The surface covered by the binder lay mostly along the β-strands of SufB, an FeS cluster assembly protein from Verrucomicrobiota. It comprised two strand edges available for backbone pairing, the side chains between them, and an adjoining sheet face.

The target sequence, which may represent a single domain, was: MVLNGRKARGEVLSIALANDGQHQDTGAKMIHNADETSSNIISKSISIGNGRSSYRGMVHIPEHLRGCKNNTECDALLINTNSRTDTFPAITVRGNGNSVQHEASVSKLSAEQIFYMMQRGLSEGEAMSLSVNGFVNDLMKHFPMEYSVELKRLIDLEMEGSVG

The starting design, a 73-residue minibinder, was: EVRYRIDVKALPDGTLEVSFSLVDPDGNEFSFTVVVDGRGYGVLFKFTFQDDRFRFEMEIKTDEELEEWWNNR

Predicted starting complex, target first:
């Protein structure tokens, strides 16, 4: 994504799910090309089994620009012990008055919450699906409905082990 | 839960101030701040979490090296 207008704003929102044996590689490249531009990246990933999710972000703010900002938030949810997440922020910030913030969290699925939900009559798969859907819920509201329905279906399928 | 934050800001003298902080699942904190010559260079971070272990690397690369890295991954 390239920000060409003064005070232009760009936003990239992404959700990735890496199931057992999969490596999902997602990313965003934000190129600032005008003063007072801002970019925002929100990435959420879920890794299941020995799945691996990787995020690559590149932000470039050249020397002649002023007042540019990037904010990046990368959150990962790891479902199983061997699940893996990688984050590779590449940051080039030049010129006085320009800045980049990158924040990230990596969380494991809470066994206590899963047990609590199962005490309320949910299967383990249903409890896991609710937790994962909660993790992505705010971000999914910004996606077209057909993508949101497909993603929720995939989450439910992966959590309940539909082939097994 | 592991949380980390990277702040990169361009200083008036043409250098980059790079700040990193991390909080591990037990609440232990790790942080550092470095100043890097910013002309022609950027910073590539590599963070991996698996098996309750995190690994962190920071590399200083040219614009060309970062573009090549982006195109090859």
């Amino acid at each position: 994504m390239v920000l060409n207008g003064r005070k232009a704003r760009g936003e990239v929102l992404s959700i990735a799910l890496a199931n057992d044996g999969q490596h999902q590689d997602t990313g965003a490249k934000m190129i600032h090309n005008a003063d007072e531009t801002s970019s925002n990246i929100i990435s959420k990933s879920i890794s299941i089994g020995n799945g691996r999710s990787s995020y690559r972000g590149m932000v470039h703010i050249p020397e002649h620009l002023r007042g540019c900002k990037n904010n990046t938030e990368c959150d990962a949810l790891l479902i199983n012990t061997n699940s893996r997440t990688d984050t590779f922020p590449a940051i080039t910030v030049r010129g006085n008055g320009n800045s980049v913030q990158h924040e990230a969290s990596v969380s494991k699925l809470s066994a206590e919450q899963i047990f609590y939900m199962m005490q309320r009559g949910l299967s383990e798969g249903e409890a896991m699906s609710l937790s994962v859907n909660g993790f992505v819920n705010d971000l999914m509201k910004h996606f077209p409905m057909e993508y949101s329905v497909e993603l929720k279906r995939l989450i439910d399928l992966e959590m309940e082990g539909s082939v097994g | 839960e592991v949380r980390y934050r990277i702040d990169v800001k361009a200083l008036p003298d043409g250098t980059l101030e790079v700040s990193f902080s991390l909080v591990d699942p037990d609440g232990n904190e790790f942080s550092f701040t470095v100043v890097v010559d910013g002309r022609g260079y950027g910073v590539l971070f590599k963070f991996t979490f698996q098996d309750d272990r995190f690994r962190f690397e920071m590399e200083i690369k040219t614009d060309e090296e970062l573009e090549e890295w982006w195109n090859n991954r």

All structures and outcomes described here came from prediction, and none from measurement.

In the starting model, the binder's first strand paired with the target from Asn98 to Val106, and its fourth strand paired with the target from Thr85 to Ile91. The binder's helix laid Trp69 and Trp70 on the sheet face around target Arg56. Salt bridges joined binder Arg5, Asp52, Asp63 and Glu67 to target Glu103, Lys108, Arg94 and Lys29, respectively. Each mutant was made from the running best, initially this design, and compared with it.

The double mutant F47N+R73M was expected to enhance affinity. In the fourth strand, Asn47 kept the backbone pairing with target Thr87 and added a side-chain hydrogen bond to it, which phenylalanine could not make. At the binder's C-terminus, Met73 retained the contacts with target Arg56 and also reached target Phe88, plausibly because a flexible, neutral side chain suited an aromatic ring beside a positive charge. Binder Tyr4 gained a hydrogen bond to target Thr87 and binder Ile6 met target Pro89, while binder Gln50 lost its bond to target Asn82. Neither mutation could be credited alone, and both were carried forward.

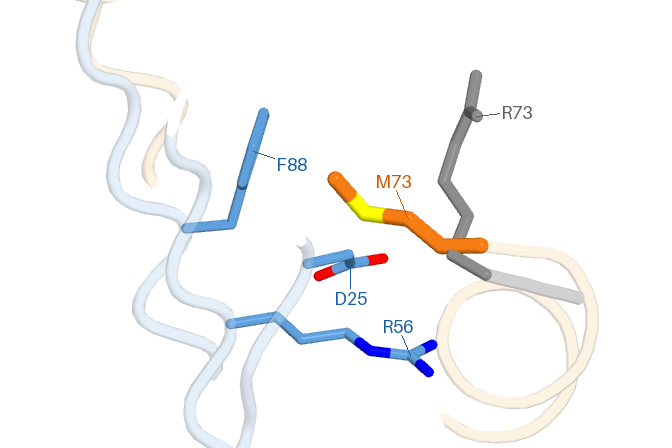
R73M beside target Asp25, Arg56 and Phe88, with the old side chain in gray, the new one in orange and target residues in blue. Only one of the repeated predictions is pictured each time, with dashes for its possible hydrogen bonds; a bond that most other predictions lack is treated as absent in the text.

E1S, at the binder's N-terminus, was favored by the calculation. Glutamate had only grazed target Ser105, Val106 and Ser107, whereas serine settled against Ser107. A short, uncharged side chain may have fitted more easily beside this small polar residue. Ser1 joined the running best.

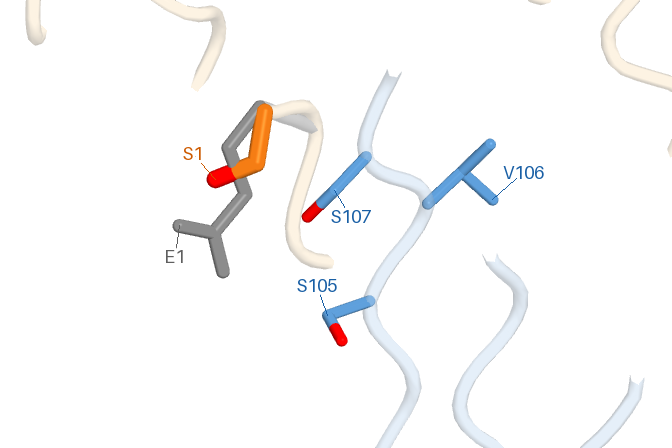
E1S with target Ser105, Val106 and Ser107.

G40D+K46R left predicted affinity about the same and was not kept. Loop position 40 remained at the fringe of target Arg94, so the added negative charge found no salt bridge, and arginine at strand position 46 lay against target Phe88 as lysine had. A backbone hydrogen bond to target Arg94 shifted from binder Tyr41 to Arg39, and binder Trp69 gained contact with target Met58, without evident net benefit.

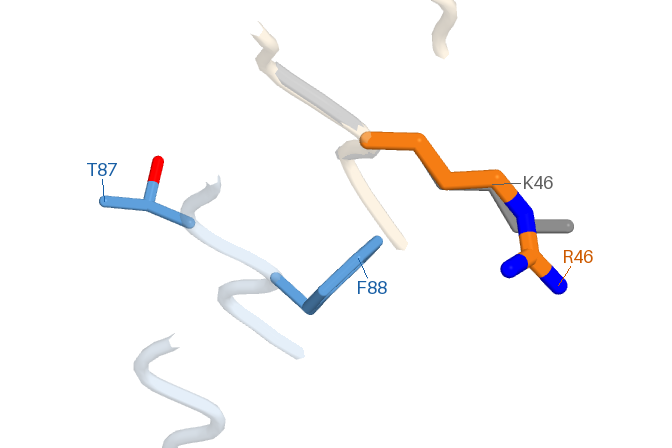
K46R next to target Thr87 and Phe88.

The S1R mutant was expected to be a weaker binder. Arginine gave up the packing against target Ser107 and only brushed the end of that strand, although binder Gln50 recovered its bond to the backbone of target Asn82. Long side chains of either charge had now fared worse than serine, suggesting that compactness mattered more than the sign of the charge. Ser1 stayed.

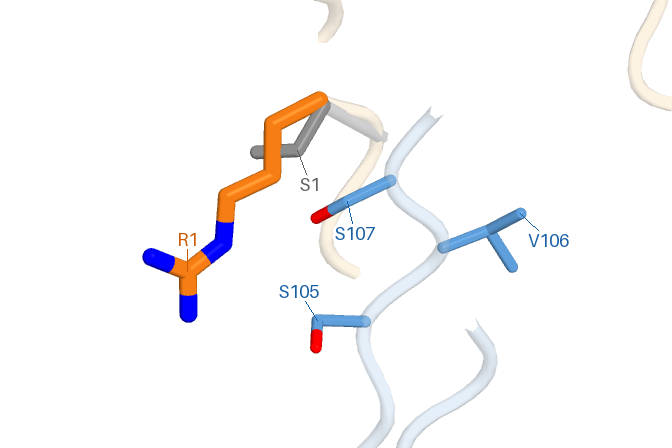
S1R with target Ser105, Val106 and Ser107.

The calculation was indifferent to T48I, in the fourth strand. Threonine had rested on target Arg84 and hydrogen-bonded to target Asp86; isoleucine, lacking a hydroxyl, simply packed against Asp86. A new hydrogen bond from binder Gln50 to target Arg84 may have compensated, while binder Ile6 slipped off target Pro89. Thr48 was retained.

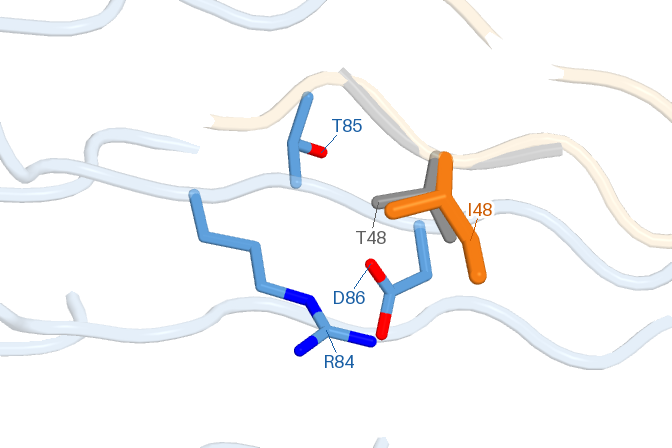
T48I alongside target Arg84, Thr85 and Asp86.

V43F, earlier in the same strand, was expected to reduce affinity. Backbone pairing with target Ile91 survived, and binder Phe45 gained contact with that residue. In the binder's first strand, however, Tyr4 lost its hydrogen bond to target His102, and Ile6 and Ala10 lost their packing against target Pro89 and Val93. The bulky ring may have disturbed how the two binder strands sat together on the target, and it was not kept.

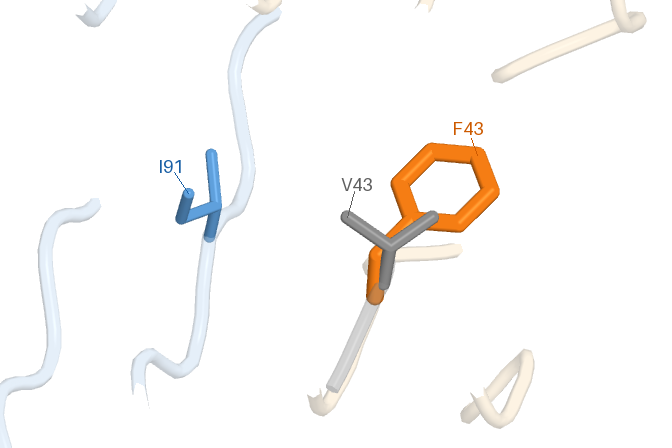
V43F and target Ile91.

V43Q was disfavored by the calculation as well. Glutamine preserved the pairing with target Ile91 but reproduced the contact changes seen with phenylalanine, along with an added bond from binder Gln50 to target Arg84. Since an aromatic and a polar replacement behaved alike, the likely preference was for the compact, β-branched shape of valine, which remained in place.

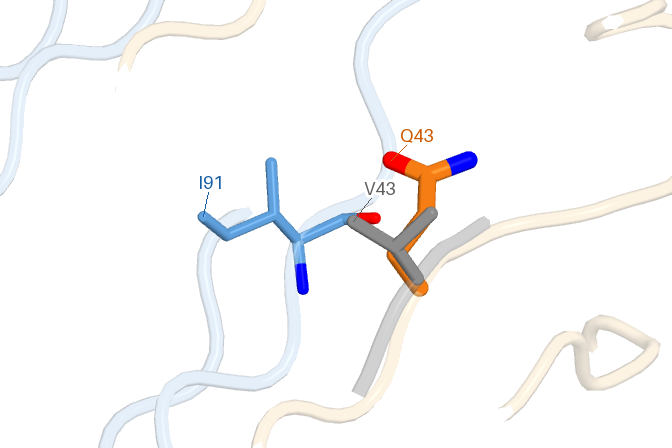
V43Q and target Ile91.

With W69M in the helix, the design was expected to be a weaker binder. Tryptophan had spanned target Arg56, Phe88 and Ala90, while methionine found no lasting contact. Neighboring binder Trp70 also lost its hold on target Arg56, and binder Ile6 left target Pro89. A broad indole can cover an arginine and nonpolar groups at once, which a slender chain apparently could not. The mutation was discarded.

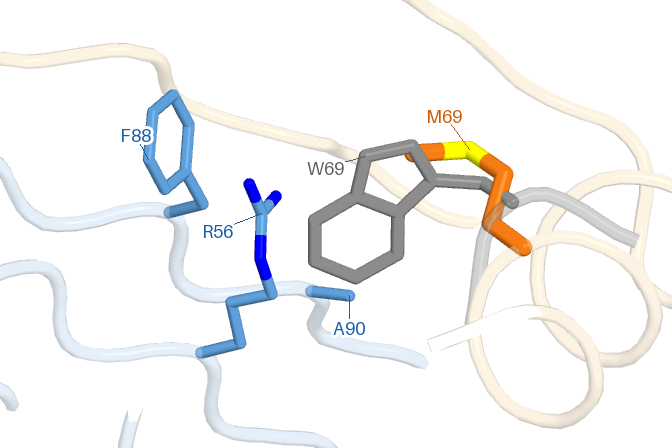
W69M facing target Arg56, Phe88 and Ala90.

L44Y+N47T, both in the fourth strand, was expected to reduce affinity greatly and was dropped. Tyrosine kept leucine's contact with target Phe88 but lost that with target Ala90. Threonine preserved the strand pairing, but its side chain bonded to the backbone of target Thr87, where asparagine had engaged the side chain. Binder Trp69 gained contact with target Met58, and binder Ile6 lost target Pro89. A poorly fitting ring, the altered hydrogen bond, or both could have been responsible.

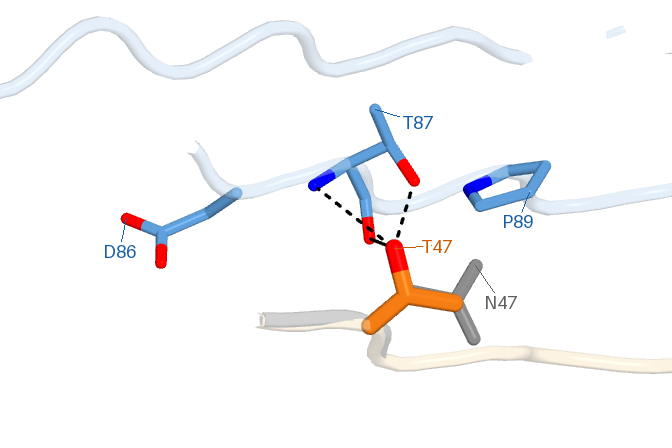
N47T among target Asp86, Thr87 and Pro89.

The helix mutation E67R made no appreciable difference to expected affinity. Reversing the charge removed the salt bridge to target Lys29 and left arginine skimming target Met58. That ion pair probably contributed little, as is common where water competes for charged groups. The running best kept Glu67.

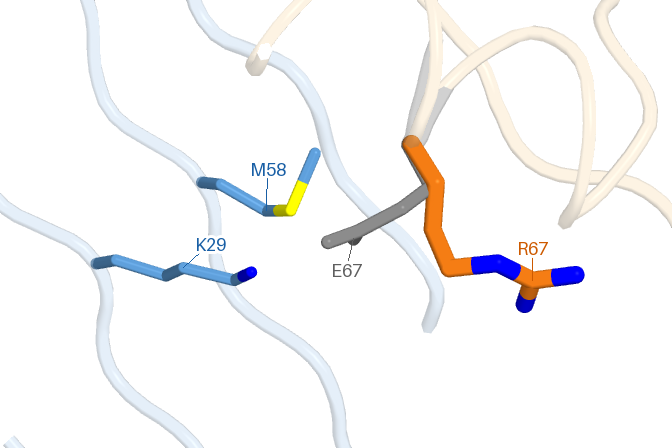
E67R near target Lys29 and Met58.

I6R+G38E was strongly disfavored by the calculation. In the first strand, Arg6 kept the pairing and packing with target His102 and added a hydrogen bond to it, but lost target Pro89, while binder Tyr4 lost both its bond and its packing to that histidine. In the binder's loop, Glu38 disengaged, and backbone bonds to target Arg94 from positions 38 and 41 gave way to one from Gly40. New fourth-strand contacts with target Thr87 and Ile91 did not compensate. Placing a charge in a partly nonpolar site and removing a flexible glycine were both plausible costs, and neither mutation was kept.

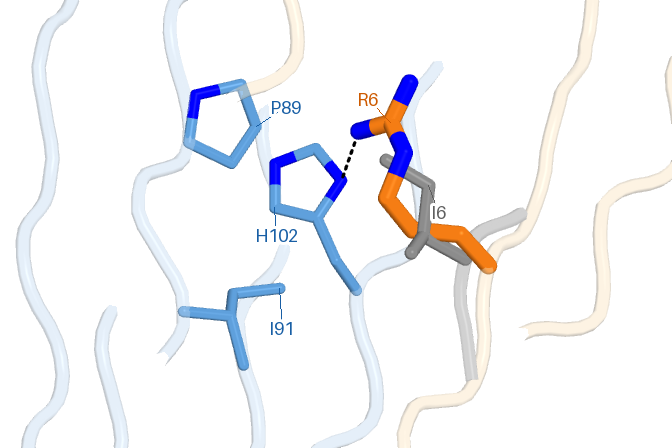
I6R with target Pro89, Ile91 and His102.

A weaker binder was predicted for R3L+W69L, which was set aside. Leucine at first-strand position 3 lay against target Ser105 as arginine had, but Leu69 no longer reached target Arg56, Phe88 or Ala90. Binder Tyr4 lost its contacts with target His102, and binder Ser1 exchanged packing for a hydrogen bond to target Ser107. The result was consistent with a need for the large indole, although a contribution from R3L could not be excluded.

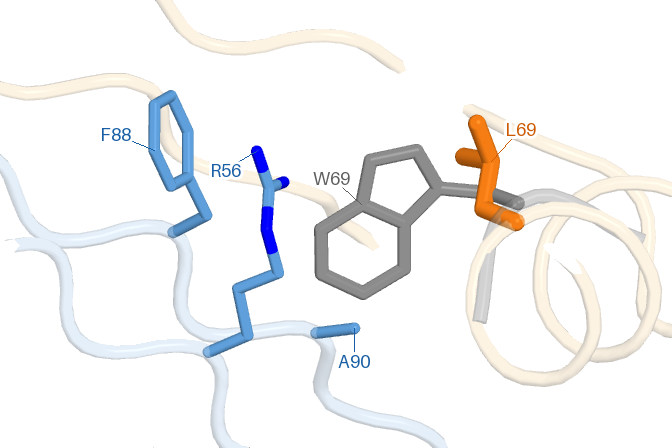
W69L facing target Arg56, Phe88 and Ala90.

Y41A, in the fourth strand, was neither favored nor disfavored by the calculation. Tyrosine had bonded to target Arg94 through its backbone, so its ring was perhaps dispensable. That bond and the one from binder Gly38 disappeared, but binder Gly40 supplied another, suggesting that the loop could hold the arginine in several ways. Tyr41 was retained.

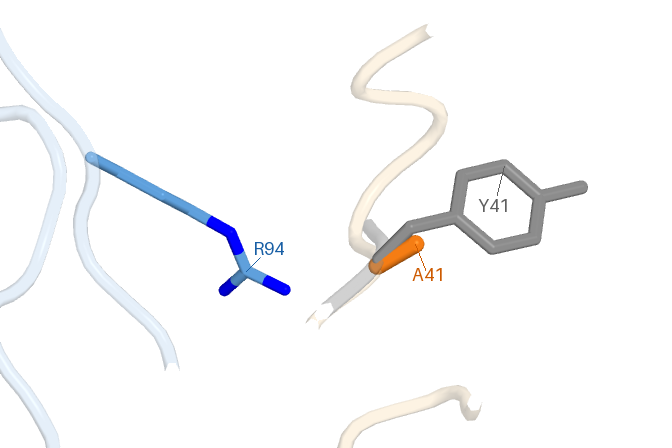
Y41A beside target Arg94.

Expected affinity was essentially unchanged by V2R. Both residues paired with target Val106 through main-chain atoms, an interaction that arginine could provide as readily as valine at the start of the first strand. The running best stayed as it was.

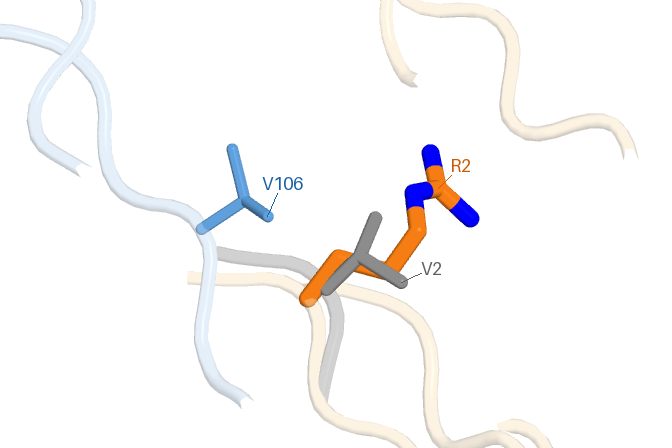
V2R opposite target Val106.

The calculation disfavored W69Q. Glutamine made no persistent contact with the target patch of Arg56, Phe88 and Ala90, and binder Met73 and Ile6 lost their packing against target Phe88 and Pro89, respectively. Polar and nonpolar replacements alike had now vacated this patch, pointing to the size and flatness of tryptophan as the useful properties. Trp69 was kept.

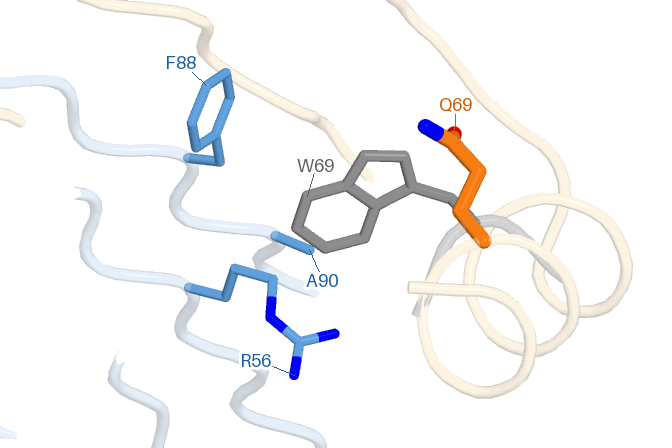
W69Q facing target Arg56, Phe88 and Ala90.

The R39L mutant was expected to bind about as well as the running best and was not adopted. Neither residue at this loop position engaged the target consistently, which probably explained why exchanging a charge for a hydrophobic group mattered so little.

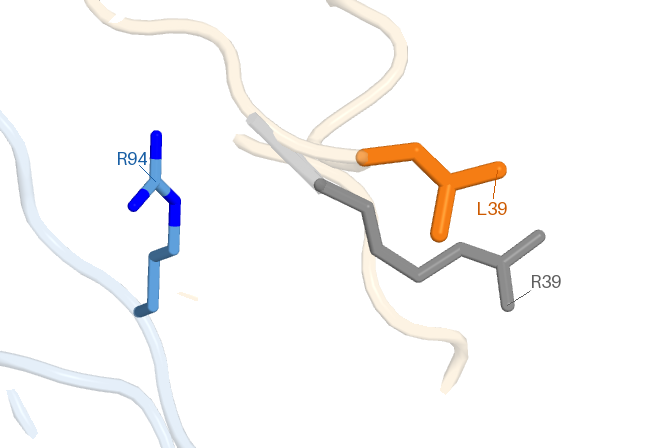
R39L with target Arg94.

T48Y had a neutral effect on predicted affinity. Tyrosine lay across target Asp86 and Phe88, replacing threonine's hydrogen bond to Asp86 and contact with target Arg84. As with T48I, binder Gln50 bonded to target Arg84 and binder Ile6 left target Pro89; binder Asn47 also gained a bond to the backbone of target Thr87. The position appeared to accept several kinds of side chain, and Thr48 stayed.

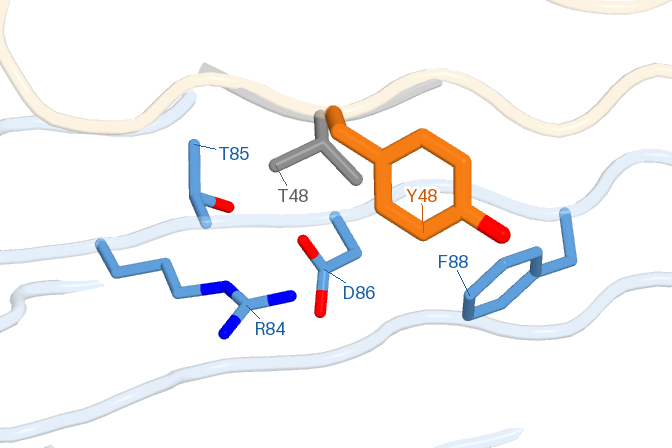
T48Y alongside target Arg84, Thr85, Asp86 and Phe88.

F45Y, in the fourth strand, was expected to reduce affinity. Tyrosine kept both the backbone bond and the packing with target Pro89, and the only change elsewhere was a new contact between binder Arg5 and target Gln101. The contacts therefore did not explain the result, although burial of an unpaired hydroxyl was one possibility. Phe45 was retained.

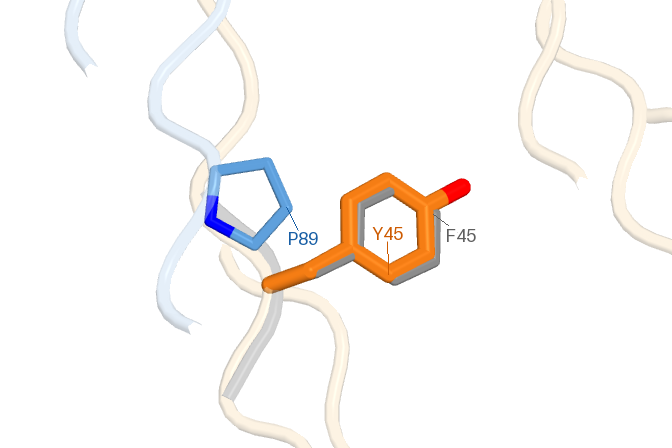
F45Y against target Pro89.

L16V, in the binder's second strand, was expected to give a stronger binder. The shorter side chain largely withdrew from target Val93, while binder Val43 gained packing against target Ile91. Valine is well suited to β-strands, and its smaller volume may have let the fourth strand seat more closely. The mutation was carried forward.

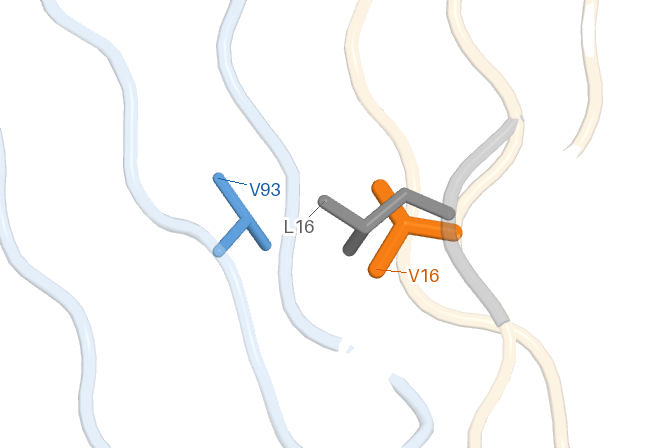
L16V near target Val93.

The best design overall was thus E1S+L16V+F47N+R73M. It was expected to be a far stronger binder than the starting design, and its interface was predicted with confidence.

Its sequence was: SVRYRIDVKALPDGTVEVSFSLVDPDGNEFSFTVVVDGRGYGVLFKNTFQDDRFRFEMEIKTDEELEEWWNNM

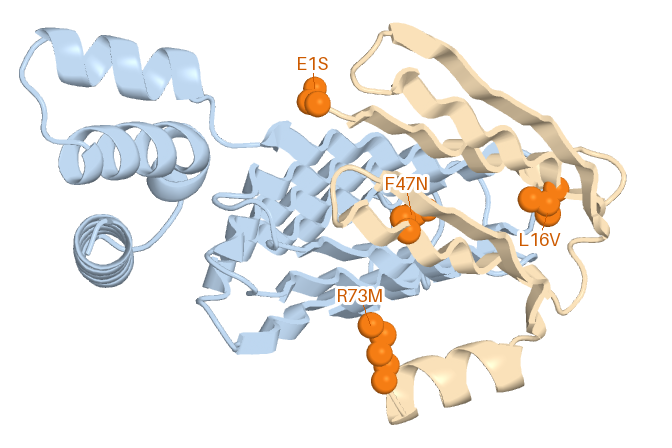
The final complex, with the target in pale blue, the binder in pale orange and the side chains that differ from the start as orange spheres.

Taken together, the predictions favored a binder that paired with both target strand edges, through positions 2 to 10 and 43 to 49, and covered the adjoining face with a helix. Between the edges, the preferred binder side chains were nonpolar and closely sized: valine at 43 against target Ile91, phenylalanine at 45 against target Pro89, and valine rather than leucine at 16. On the face, position 69 called for a broad aromatic ring over target Arg56, Phe88 and Ala90. Binder Tyr4 and Trp70 also made extensive contacts, though neither was varied. A small serine was preferred at position 1, and Asn47 and Met73 were favored as a pair, offering a hydrogen bond to target Thr87 and neutral packing against target Arg56 and Phe88.

The predictions argued against long charged residues at binder position 1, larger side chains at 43, a hydroxyl on the ring at 45 and smaller replacements for Trp69, and most strongly against the combinations I6R+G38E and L44Y+N47T. The mutations tried at binder positions 2, 39, 40, 41, 46, 48 and 67 were tolerated but brought no expected gain in affinity.